# Fitting a minibinder to a YciI family protein

The target was a YciI family protein from Planomicrobium okeanokoites: MKYLCLGYYNKEKMDALPTEEVEGIMLECQTHIKNLYSSSNVLMDVGISQEVHRLKRVNGEIQTESGMPNQLEKVIGSAFILEAENMDKAIQIASLHPTVQVKRGEQLGWEIEIFAIDSFDLKE

The starting binder was a 79-residue minibinder: SRVRRSNSPMSSGFMFNYMVYRIRMLLAEHRARAAGAGDTSDAAEEAAIARMRARLAKFFEPDEGELFDEIVDIVRAEP

Backbone model:
Amino acid sequence: MKYLCLGYYNKEKMDALPTEEVEGIMLECQTHIKNLYSSSNVLMDVGISQEVHRLKRVNGEIQTESGMPNQLEKVIGSAFILEAENMDKAIQIASLHPTVQVKRGEQLGWEIEIFAIDSFDLKE
Amino acid sequence: SRVRRSNSPMSSGFMFNYMVYRIRMLLAEHRARAAGAGDTSDAAEEAAIARMRARLAKFFEPDEGELFDEIVDIVRAEP
Repeated sequence: MKYLCLGYYNKEKMDALPTEEVEGIMLECQTHIKNLYSSSNVLMDVGISQEVHRLKRVNGEIQTESGMPNQLEKVIGSAFILEAENMDKAIQIASLHPTVQVKRGEQLGWEIEIFAIDSFDLKE
Repeated sequence: SRVRRSNSPMSSGFMFNYMVYRIRMLLAEHRARAAGAGDTSDAAEEAAIARMRARLAKFFEPDEGELFDEIVDIVRAEP
């Protein structure tokens, strides 16, 4: 079965960190990424830019807006898809991700949401 | 761009996105400094990129020189 995992962070807390501290955190993340990938369960991995474009219907018309996320406390920064037998296994694999392995992430709003994928179709 | 399938940390969106951000900031710092010093030559920028490569080498596997260049190209193509 396939699972969509969304990684989040608090933008204001991340932006407040000195560059050298962020660099050290990201070096720590490398080790955990290697561990995650060694399981061979990751099917897709994407990084998410902060700029968002929103489309919504307002008074009968489609409106487009671009800029920063509406909520800076929980910003999507990454997404990945896992292959796992069940949700319990998916949680176990996702727990290897630096988002929940790096202790500093606790103060930076880092978290993962895991969704079971009910249908998966690649269009040509 | 295409999702990479290697087991390298730089094939993760998490690490790739950080590297794009970091190189963007370093290049902007260089260009601001170069404008103030009156040295905006292509050679000066290439030298700055070589220093970025050396500083950031710890994030890349030894065979990922082309990946660093790809990220630099992404950043240089921004308006």

The site combined a helical stretch of the target, including M26, Q30, I33 and Y37, with strand residues around D45 and a patch around H97, P98 and W110. The binder faced it with two helices and the adjoining loops. All structures and binding outcomes here were predicted by computation, not measured.

## The N-terminal loop

The first design made the change R5K, at a binder loop residue with no lasting target contact. Computed binding was essentially unaltered, and the starting binder remained the running best. Lysine kept the positive charge and also stayed clear of the target.

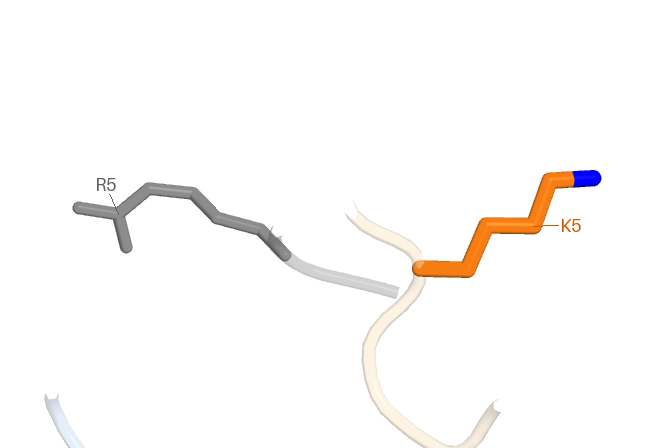
R5K, with the old binder overlaid on the new pose, the old side chain gray and the new orange; target residues, blue in these close-ups, are too distant to appear. Here and below, any dashes link polar atoms that lie close in one sampled model; the text goes by what most predictions agree on, which may be fewer bonds.

V3K replaced a nearby valine that also lacked a stable contact. Predicted binding was about the same, and the change was not kept. Lysine found no partner, and the loss of packing between binder F14 and target H97 had no evident cost.

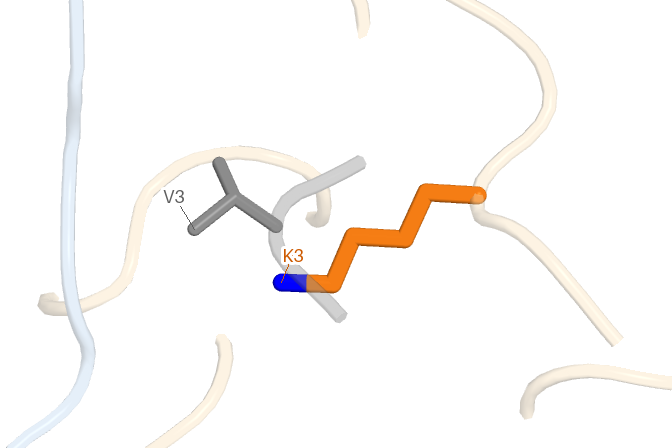
V3K, with the old binder overlaid on the new pose and no target residue near enough to draw.

## The two helices

M15W changed a helix 1 methionine that lay against target M26 and Q30. The predicted verdict was a large loss. No reliable pose emerged, so crowding by the rigid indole ring was only a plausible explanation.

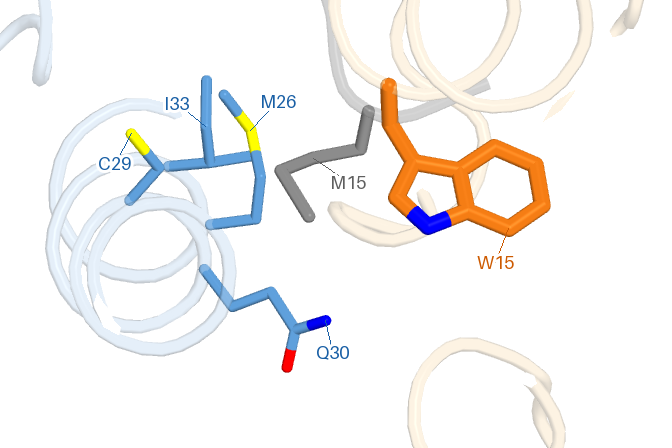
M15W with target M26, C29, Q30 and I33.

In helix 2, F59L replaced a ring that touched target E23, M26, L27 and Q30 and made a backbone hydrogen bond to Q30. The model rated it an improvement for binding, and it became the running best. Leucine touched only M26 and L27, while binder M15 gained target I33 and binder Y18 gained I25 and W110. Although other contacts were lost, the smaller side chain may have let helix 1 settle better.

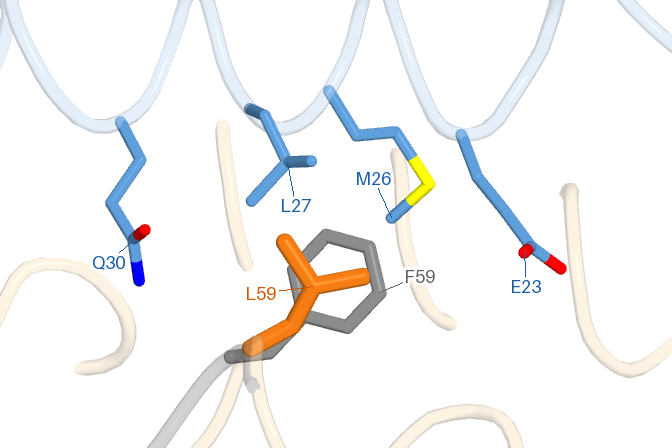
F59L with target E23, M26, L27 and Q30.

Y21T removed a helix 1 tyrosine that packed against target M14 and V22 and hydrogen-bonded to the M14 backbone. Modelled binding stayed level, and the running best stood. Threonine made no persistent contact, suggesting that tyrosine's interactions had brought little net benefit.

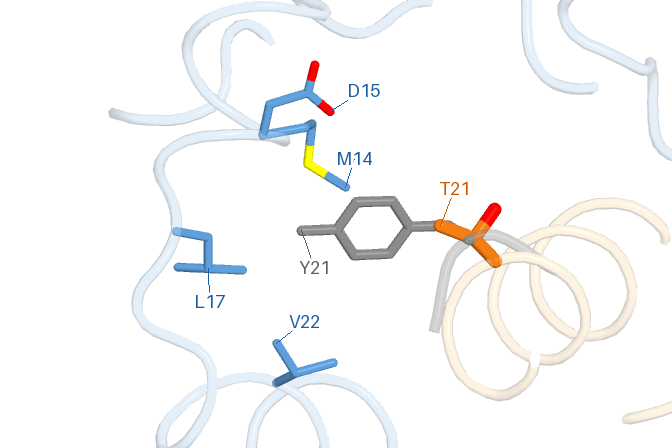
Y21T with target M14, D15, L17 and V22.

One turn along, M25E put an acid in place of a methionine resting on target T19 and V22. Predicted binding was far weaker. Glutamate held no contact, and binder F14 shifted away from target H97 and P98. A charge was probably a poor substitute for nonpolar packing, especially near the target's acidic residues.

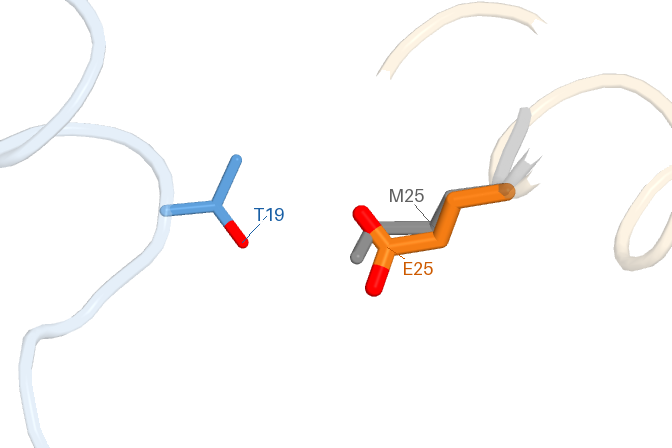
M25E with target T19, the old binder overlaid on the new pose.

L59M exchanged the leucine lying on target M26 and L27 for methionine. Computed binding was much weaker. Methionine kept both contacts and regained the backbone hydrogen bond to Q30, but binder F14 lost target H97 and P98, and binder N17 lost its bond to G77. Leucine's compact, branched shape seemed to seat the binder better than either methionine or phenylalanine.

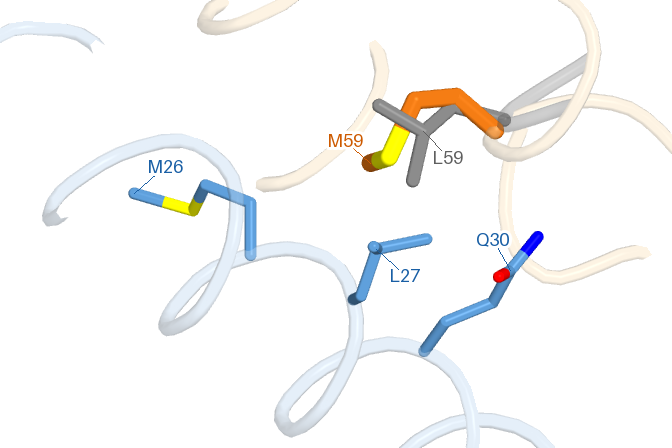
L59M with target M26, L27 and Q30.

N17R replaced the helix 1 asparagine that touched target G77 and hydrogen-bonded to its backbone. This variant was predicted to bind far worse. Arginine lay along target G47, I48 and S49 without that bond, suggesting that a short amide suited the exposed backbone better than a long cation.

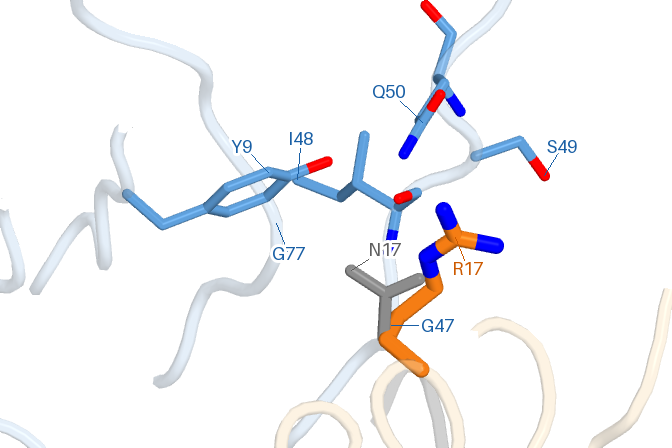
N17R with target Y9, G47, I48, S49, Q50 and G77.

## Helix 1 and the loop leading into it

S12T added a methyl group to a loop serine that touched target I33 and Y37 and made a backbone hydrogen bond to Y37. The predicted verdict was a loss. Threonine kept the packing but not the bond, perhaps because extra bulk displaced the loop.

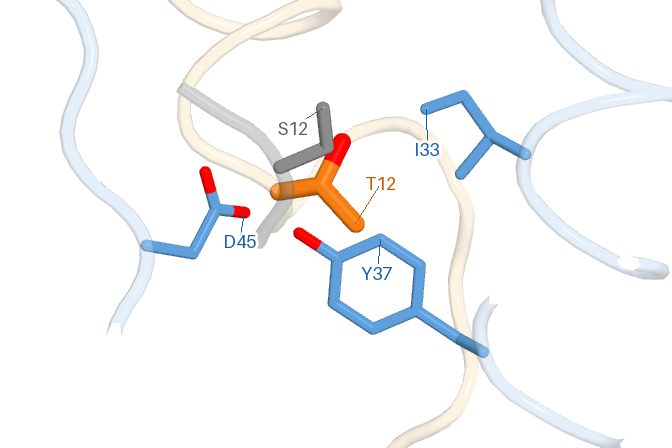
S12T with target I33, Y37 and D45.

F14Q replaced the binder ring nestled among target C29, H97, P98, T99 and W110. In the model it was a major setback for binding. No dependable pose was found, but a polar amide would be expected to fill this largely nonpolar pocket poorly.

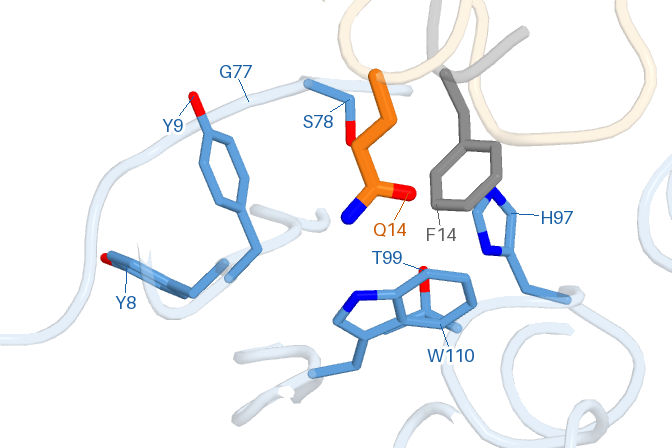
F14Q with target Y8, Y9, G77, S78, H97, T99 and W110.

Y18L shortened a binder side chain that spread across target M14, V22, I25, M26 and W110. Predicted binding rose, and the change joined F59L in the running best. Leucine touched M26 and C29, and binder M15 regained target M26. A close aliphatic fit apparently mattered more than broad reach.

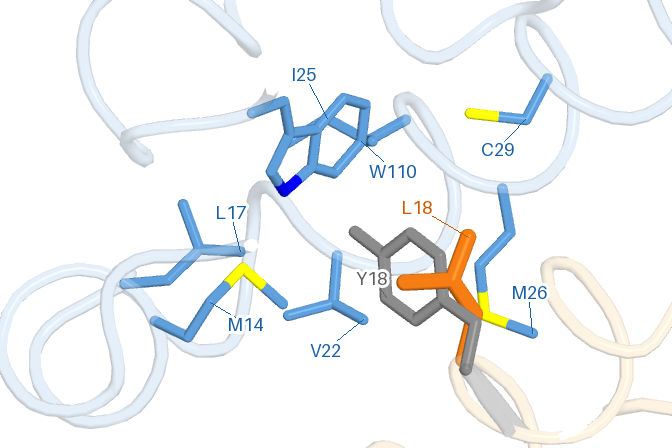
Y18L with target M14, L17, V22, I25, M26, C29 and W110.

M15L changed the methionine that now spanned target M26, C29, Q30 and I33. Modelled binding was weaker. Leucine reached only M26 and Q30, and binder L18 also lost C29. Together with the tryptophan result, this suggested a need for a long, slender, flexible side chain.

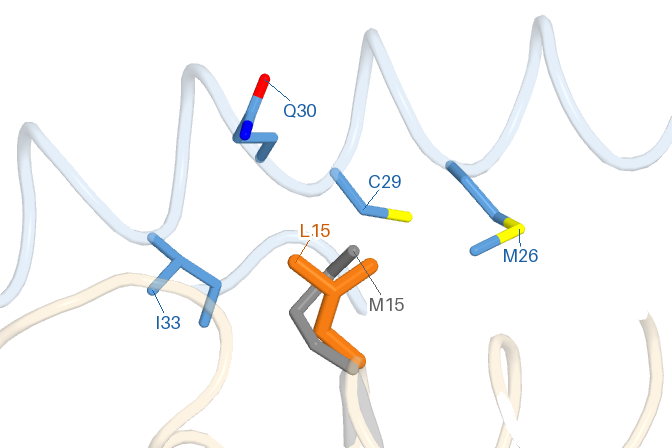
M15L with target M26, C29, Q30 and I33.

S11A removed the hydroxyl from a loop serine that only grazed target Y37 and D45. Computed binding was much the same, and the change was not carried forward. Alanine was equally peripheral, so the hydroxyl probably contributed little.

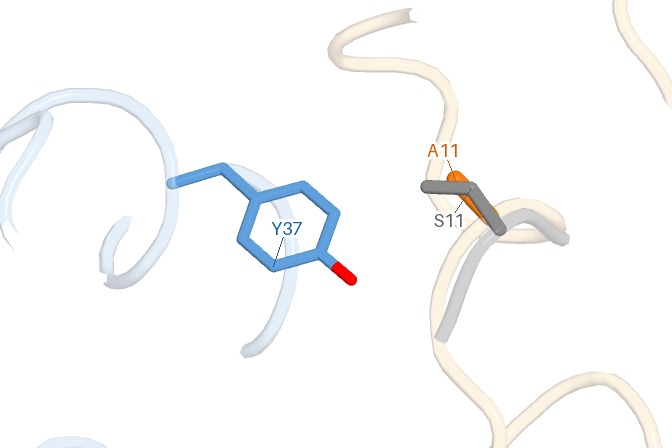
S11A with target Y37.

## The edges of the helix 1 interface

Y21F removed the hydroxyl from binder Y21, which by then touched only target M14. This variant was predicted to bind better and became the running best. Phenylalanine packed on M14 and V22, and binder R22 gained a hydrogen bond to the target T19 backbone. Tyrosine's hydroxyl may have offset the benefit of its ring, which would also explain why threonine had cost nothing earlier.

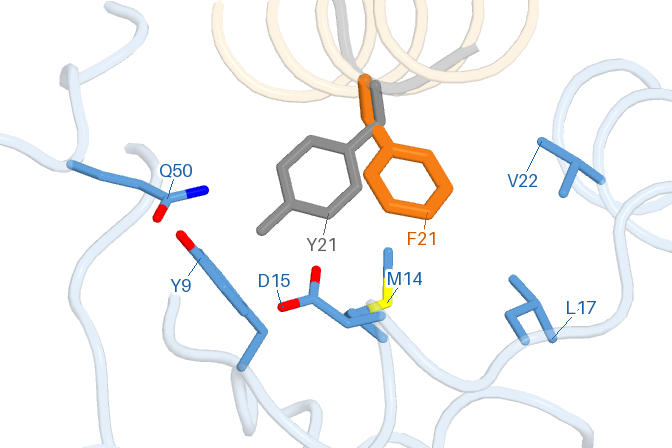
Y21F with target Y9, M14, D15, L17, V22 and Q50.

S12M lengthened the serine that packed on target I33 and Y37 and held the backbone bond to Y37. The computed verdict was a loss. Like threonine, methionine preserved the packing and gave up the bond, again suggesting limited room.

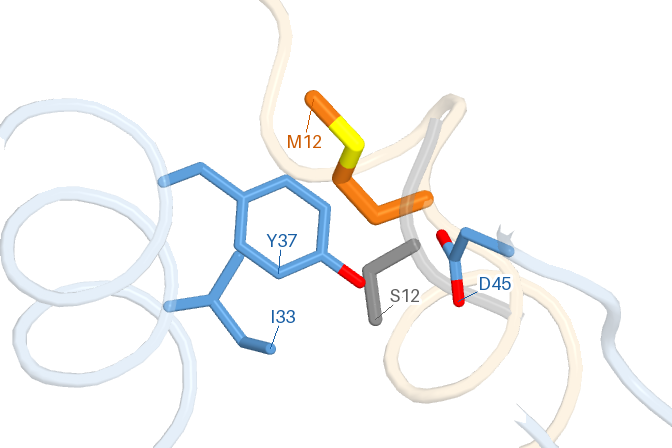
S12M with target I33, Y37 and D45.

M25K introduced a positive charge where methionine lay on target T19 and V22. It was a predicted setback for binding. Lysine hydrogen-bonded to the backbones of target D15 and L17 but abandoned the packing. Since both charges fared worse than methionine, nonpolar contact seemed to be what counted.

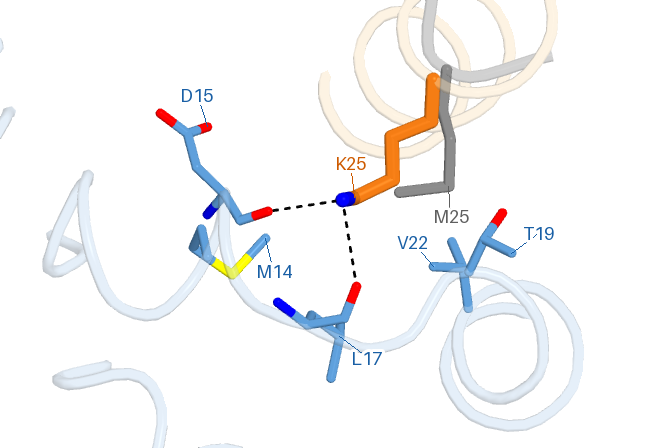
M25K with target M14, D15, L17, T19 and V22.

R22N shortened a binder arginine that hydrogen-bonded to target T19, packed on V22, E23 and M26, and formed a salt bridge with E23. Predicted binding dropped. Asparagine retained V22 and M26 but apparently lacked the reach and charge for the polar interactions.

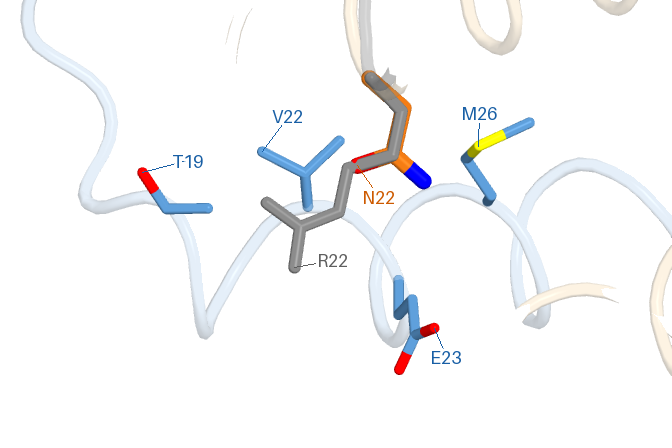
R22N with target T19, V22, E23 and M26.

G13N added a side chain at the start of helix 1, where glycine made a backbone hydrogen bond to target D45. Modelled binding was far weaker. Asparagine added hydrogen bonds to D45 and packed on D45 and V46, but binder S12 lost its bond to target Y37. The added bulk may have disturbed a close backbone approach.

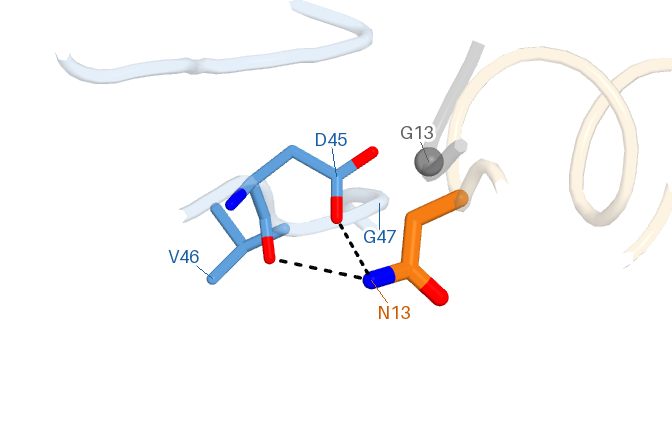
G13N with target D45, V46 and G47.

## What the target wants from a binder

The best design carried F59L+Y18L+Y21F and was predicted to bind far better than the start, with a confidently modelled interface: SRVRRSNSPMSSGFMFNLMVFRIRMLLAEHRARAAGAGDTSDAAEEAAIARMRARLAKLFEPDEGELFDEIVDIVRAEP

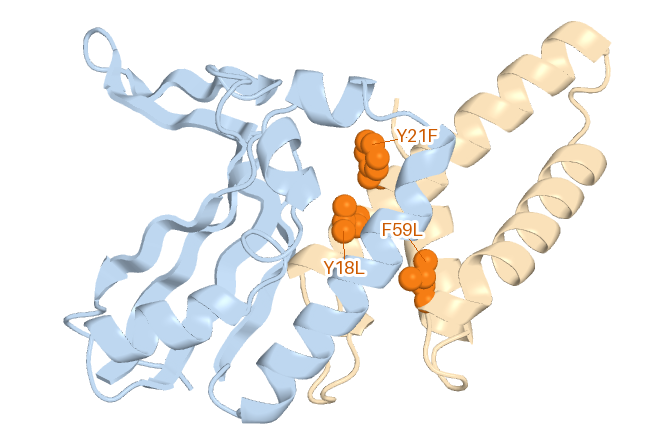
The final complex, with the target pale blue, the binder pale orange and the changed side chains as orange spheres.

The predictions favored a closely fitted nonpolar core. Binder F14 filled the pocket by target H97, P98 and W110, while flexible M15 lay along target C29, Q30 and I33. Leucines at binder positions 18 and 59 did better against target M26 than aromatic rings. Near target V22, the preferred residues were phenylalanine at 21 and methionine at 25.

Around that core, the predictions favored small binder residues, S12 and G13, for backbone bonds to target Y37 and D45. They also favored a short amide at 17 for the target's strand backbone and arginine at 22 for target T19 and E23. Binder R55 and K58 formed salt bridges with E23 too, but were never varied.

The changes tried at binder positions 3, 5 and 11 made little predicted difference. Those to avoid were added bulk at 12, 13 or 17, a polar residue at 14, tryptophan or leucine at 15, a short neutral residue at 22, either charge at 25 and methionine at 59.